Student: The target is a GyrI-like domain-containing protein from Bacillaceae: MKHTIVERDAFQVAGIKKEISCDNEDKDIQLLWGEATKSGIADLLVQLNNGQINGLLAIYDNYNETQNTWDYWIATQFHGNVPDELSSFEVPPSRWVVFEVHGLIPEAIENVWKQIDSGWLPSNGYETADIASLEVYKEFYPYHSDSYSEIWVPIR

The starting minibinder is: SLNKPSKKQKKKLRKILKELEKIRKPANKVFDELAEDPGASDEAILEQVKLFSFVMSAMFITKEMIAA

Modelled complex:
Amino acid sequence: MKHTIVERDAFQVAGIKKEISCDNEDKDIQLLWGEATKSGIADLLVQLNNGQINGLLAIYDNYNETQNTWDYWIATQFHGNVPDELSSFEVPPSRWVVFEVHGLIPEAIENVWKQIDSGWLPSNGYETADIASLEVYKEFYPYHSDSYSEIWVPIR
Amino acid sequence: SLNKPSKKQKKKLRKILKELEKIRKPANKVFDELAEDPGASDEAILEQVKLFSFVMSAMFITKEMIAA
Repeated sequence: MKHTIVERDAFQVAGIKKEISCDNEDKDIQLLWGEATKSGIADLLVQLNNGQINGLLAIYDNYNETQNTWDYWIATQFHGNVPDELSSFEVPPSRWVVFEVHGLIPEAIENVWKQIDSGWLPSNGYETADIASLEVYKEFYPYHSDSYSEIWVPIR
Repeated sequence: SLNKPSKKQKKKLRKILKELEKIRKPANKVFDELAEDPGASDEAILEQVKLFSFVMSAMFITKEMIAA
């Protein structure tokens, strides 16, 4: 898999969060993106972005083993006063493996996650950090054959 | 550097933006119907999200051109 290693200081993200179930993950995620688009939140996040990571972020955080749920964010890197309709948190400083994702969404992102989840990090001598993982979407419309996105996995 | 549109071109771009906003209204209705339908497939919801994303991308580009 095409990848790079980057190091980032702590950074703030601003966005919306929802607890989603792994049992109905695809539907819950698609509905949240639809709501963010309908409400104008997605457009607001693109306008707010002022950090080094350009684009909209899907953030997976706080896996709950009892409920089989994630805290899922639609967010952007933003330093400043966060609007009242948004939530925020600070992503701790970390090293990251940045995987290149090429092609139609969601299939391309799912295929790269499948390869990561089959033991790519330990096979390459990396240990995952206990920090949120990111998907980076650099454009509103990633549904085309030459689309580019990224998966950021935190490492120790 | 970005090309700066003329005052006349900005007026046309604002008209395009208004037409894109009109397209959102029926798209919102279809999304709401799918979101409320427990039988809606993941594929149908994704197709509607794709339509939203396309319209919003066009609106974003148009706004950036106006602001240039």

Tutor: All structures and outcomes here are computed predictions, with no experimental check behind them.

Student: The first step is M56L, in the binder's second helix, where methionine rests against target T37. Does it enhance binding?

Tutor: No, predicted binding is essentially unaltered, so the baseline stays. Leucine keeps T37 and also reaches target F140, apparently too small an addition to matter.

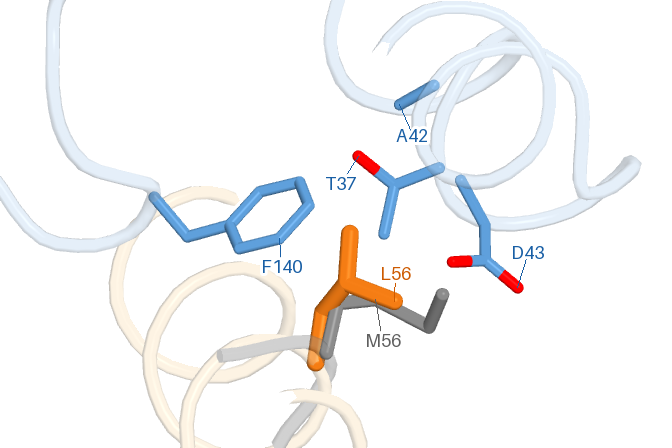
M56L near target T37, A42, D43 and F140, with the old side chain gray, the new one orange and target residues blue. These views use one predicted model apiece and draw its polar contacts as dashes; the discussion ignores those that don't recur across predictions.

Student: Binder R24, in the first helix, grazes target K38, and F54, in the second, lies against target Y141. Is R24Q/F54L going to bind worse?

Tutor: No, about equally in the prediction, and neither substitution is kept. Q24 has no lasting contact, while L54 still meets Y141, suggesting that this contact needs no aromatic ring from the binder.

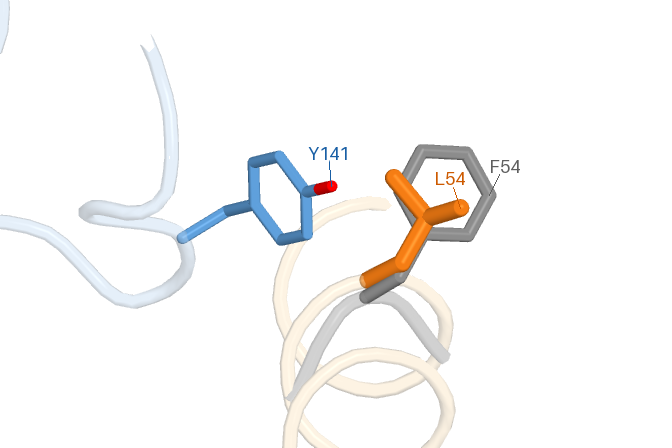
F54L beside target Y141.

Student: A35E/A40Y/V49A alters light contacts: first-helix A35 with target L31, loop residue A40 with target K27, and second-helix V49 with target Q30, W33, G34 and Y143. Is it likely to be harmful?

Tutor: Yes, it is predicted to be very harmful and is dropped. The binder cannot be placed reliably. Larger side chains may crowd the target, or A49 may leave a gap, but these effects are inseparable here.

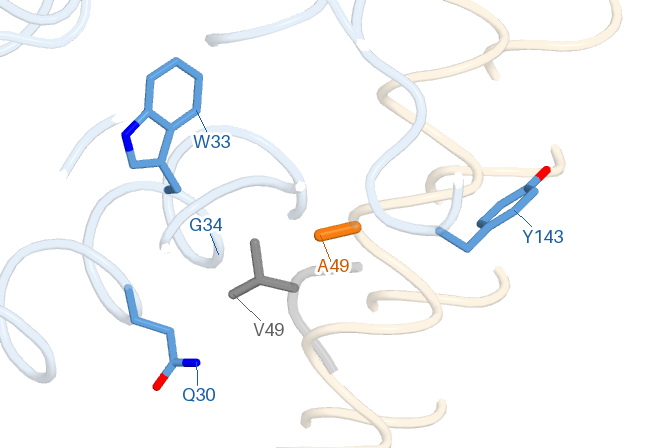
V49A among target Q30, W33, G34 and Y143.

Student: I45, in the second helix, nestles against target K27, Q30 and L31. Does I45N enhance binding?

Tutor: No, computed binding is diminished, so isoleucine stays. The new arrangement is uncertain, but polar asparagine probably covers L31 and the carbon stretches of K27 and Q30 poorly.

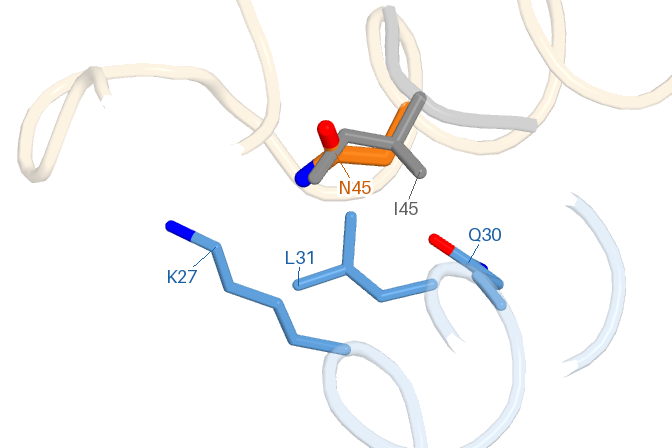
I45N with target K27, Q30 and L31.

Student: Is A35R, replacing the alanine that brushes target L31, going to bind worse?

Tutor: No, it is expected to bind about equally and is not adopted. Arginine lies along target L31 and E35, forming a salt bridge with E35. Repulsion from nearby target K38 may cancel that gain.

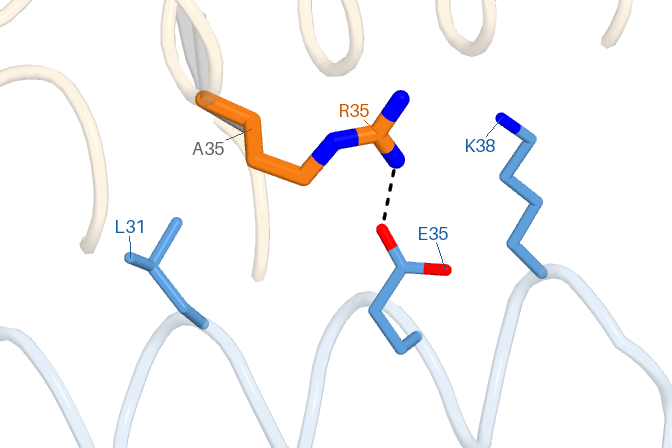
A35R near target L31, E35 and K38.

Student: A35R/I45M/L46F adds two second-helix substitutions to that one. I45 touches target K27, Q30 and L31, and L46 touches target Q30 and P106. Is harm likely?

Tutor: Yes, harm is predicted, and the baseline stands. With no dependable placement, contacts cannot explain it. Since A35R alone is neutral, I suspect a poor fit of flexible methionine, bulky phenylalanine or both.

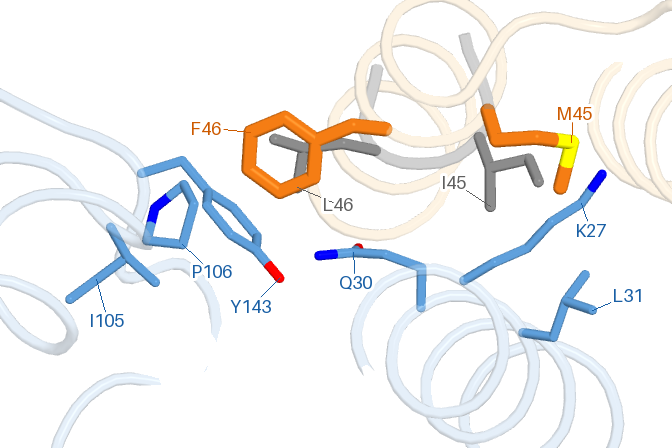
L46F and I45M with target K27, Q30, L31, I105, P106 and Y143.

Student: S53, in the second helix, sits against target Y141 and Y143. Is binding enhanced by S53T?

Tutor: Yes, predicted binding is enhanced, making this the baseline. Threonine touches the same tyrosines, while binder F60 loses contact with target V46. The added methyl group may fill space beside the aromatic rings.

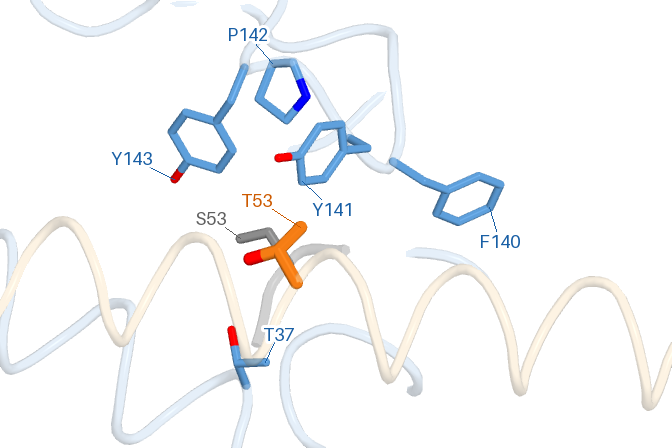
S53T among target T37, F140, Y141, P142 and Y143.

Student: F31, in the first helix, covers target L31, G34 and E35. Will F31Q bind worse?

Tutor: Yes, far worse in the model, so phenylalanine remains. No trustworthy complex emerges. Glycine has no side chain, so G34 probably leaves a flat patch beside L31 that suits a broad nonpolar ring better than an amide.

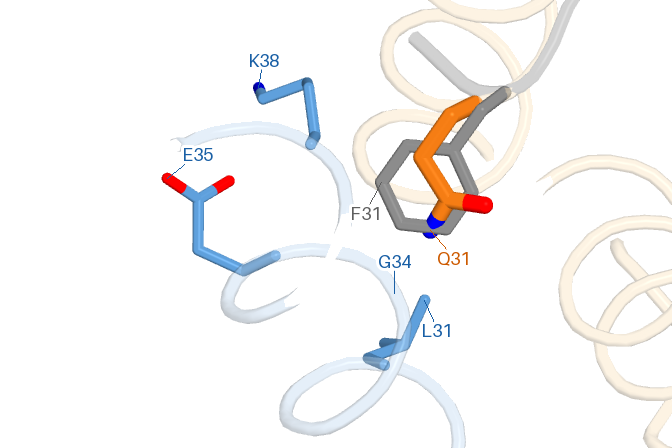
F31Q facing target L31, G34, E35 and K38.

Student: Along the second helix, K50 meets target Y143, F52 meets target T37 and K38, and F60 now lacks a regular partner. Is K50Y/F52Y/F60E likely to hurt binding?

Tutor: Yes, the predicted harm is large, and all three are discarded. The binder's position becomes uncertain, leaving no contacts to show whether a new tyrosine or the shift toward negative charge is responsible.

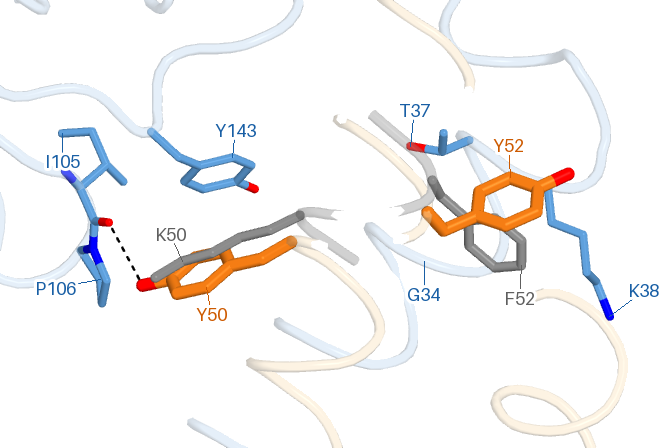
K50Y and F52Y with target G34, T37, K38, I105, P106 and Y143.

Student: F54L/M65R replaces the ring against target Y141 and a second-helix methionine with no stable target contact. Does it enhance binding?

Tutor: Yes, modelled binding is enhanced, and both join the baseline. L54 keeps Y141 and R65 finds no partner, so these contacts do not explain the gain. F54L is neutral in the earlier pairing, and neither substitution can take sole credit.

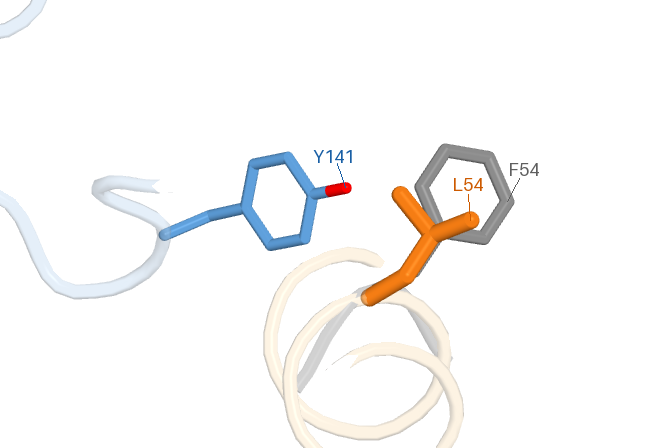
F54L against target Y141.

Student: First-helix N28 touches target K38, binder F52 touches target T37 and K38, and binder M56 touches T37. Is N28D/F52M/M56R going to bind worse?

Tutor: No, it is predicted to bind better and becomes the baseline. D28 stays against K38, where negative charge may help, and M52 adds target G34. R56 hydrogen-bonds to the T37 backbone and reaches target F140, plausibly anchoring the helix. Elsewhere, binder D42 settles against target D26 and K27, while binder T53 leaves target Y143. The gain belongs to the combination.

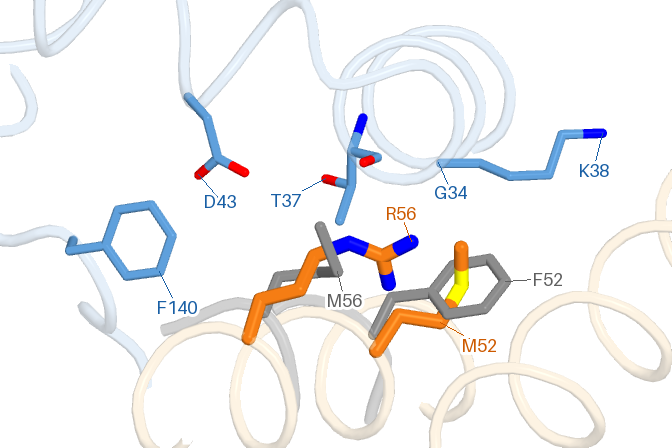
M56R and F52M near target G34, T37, K38, D43 and F140.

Student: Binder A35 skims target L31, and second-helix D42 touches target K27 and the similarly charged D26. Is A35V/D42E likely to be harmful?

Tutor: No, it is predicted to be neutral, leaving the baseline unchanged. V35 still only skims L31, and E42 keeps both neighbors and the negative charge, which probably explains the similarity.

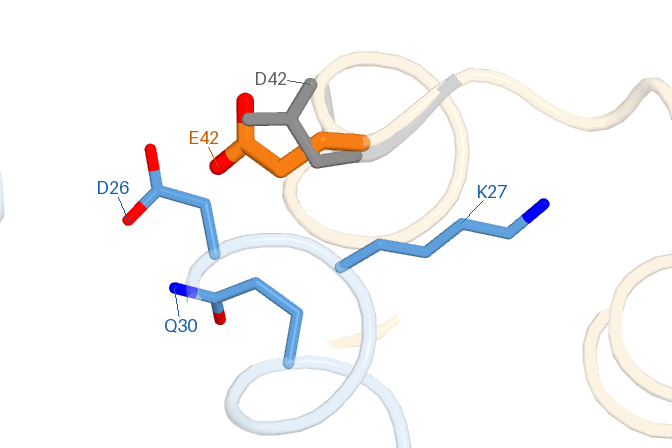
D42E beside target D26, K27 and Q30.

Student: F31N/S57L replaces the ring over target L31, G34 and E35, and a second-helix serine grazing target F140 and Y141. Is binding enhanced?

Tutor: No, expected binding is diminished, and the pair is dropped. L57 rests on F140, but N31 only brushes G34, which binder V49 and M52 also lose. As with F31Q, removing the ring is the likely cost.

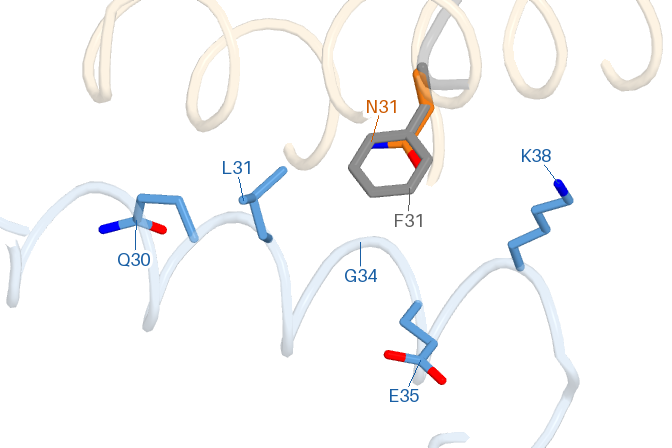
F31N with target Q30, L31, G34, E35 and K38.

Student: Binder T53 now touches target F140 and Y141, while R56 bonds to target T37 and touches F140. Will T53E/R56Q bind worse?

Tutor: Yes, worse by prediction, so neither is kept. E53 contacts target T37, Y141 and Y143, hydrogen-bonding to Y143, and Q56 preserves the backbone bond. However, both lose F140, and partly burying a charge among aromatic rings may cost more than the new bond repays.

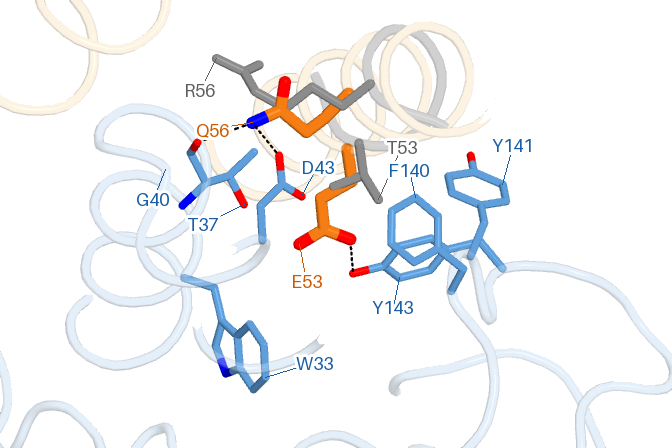
T53E and R56Q among target W33, T37, F140, Y141 and Y143.

Student: Binder L46 lies against target Q30, P106 and Y143, and L54 against target Y141. Is L46H/L54I likely to do harm?

Tutor: Yes, the model expects harm, so both leucines stay. H46 hydrogen-bonds to Q30 but loses Y143, while I54 keeps Y141. Binder T53 trades target F140 and Y141 for Y143, and R56 also loses F140. Poorer packing on this aromatic patch may be the cause.

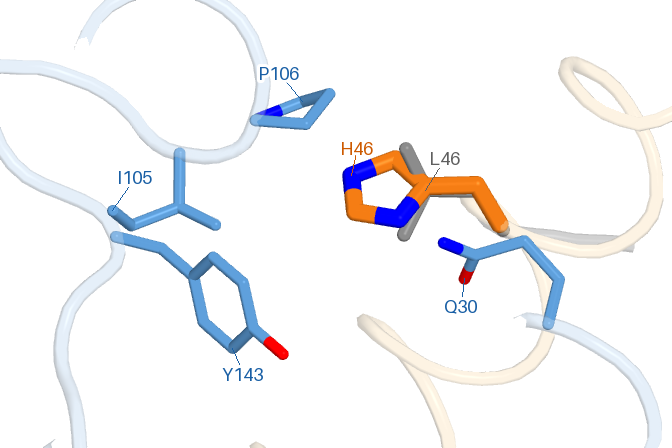
L46H near target Q30, I105, P106 and Y143.

Student: Binder D28 touches target K38, neighboring K29 has no persistent contact, and L54 touches target Y141. Does D28N/K29E/L54V enhance binding?

Tutor: No, computed binding is diminished, and the baseline holds. N28 and V54 keep those partners, and E29 has none. Binder R56 gains a salt bridge to target D43, but L46 loses target Y143 and T53 trades target F140 for Y143. That rearrangement, or the lost charge beside K38, may be responsible.

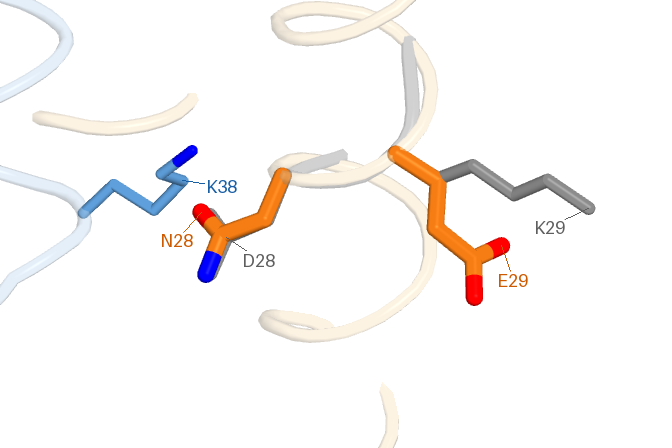
D28N and K29E near target K38.

Student: Binder S1, at the chain's start, and first-helix E21 have no regular target partners, while loop residue P38 makes a backbone hydrogen bond to target K27. Is S1N/E21D/P38S likely to be harmful?

Tutor: No, the prediction is neutral, and it is not carried forward. N1 and D21 remain unengaged, and S38 keeps the bond, presumably because it depends on the main chain.

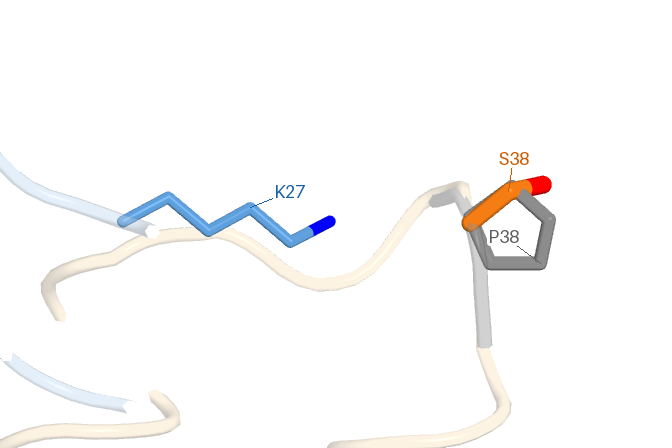
P38S beside target K27.

Student: Which design is best overall?

Tutor: The one carrying N28D/F52M/S53T/F54L/M56R/M65R, predicted to be far better than the start: SLNKPSKKQKKKLRKILKELEKIRKPADKVFDELAEDPGASDEAILEQVKLMTLVRSAMFITKERIAA

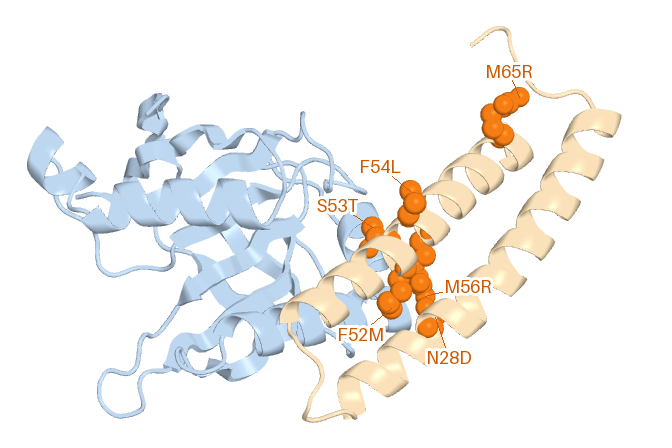
The final complex, with the target pale blue, the binder pale orange and substituted side chains as orange spheres.

Student: What does this target want from a binder?

Tutor: The predictions favor nonpolar coverage of the target's helical surface from K27 to K38, supplied by binder F31, I45, V49 and M52. The evidence is clearest for the ring at 31 and the hydrophobic side chain at 45, where single amide substitutions hurt.

Against the target's aromatic loop of F140, Y141 and Y143, they favor threonine at 53, flanked by L46, K50 and L54. Around the edges, binder D28 and D32 put negative charge beside target K38, R56 bonds to the backbone of target T37, and loop residues P38 and A40 make backbone bonds to target K27. Most of these contributions are not isolated.

They argue against polar replacements at 31 and 45 and, more tentatively, against shrinking V49, charging position 53 or putting a ring at 46. An added hydrogen bond or salt bridge is no assurance of better predicted binding when packing is lost alongside it.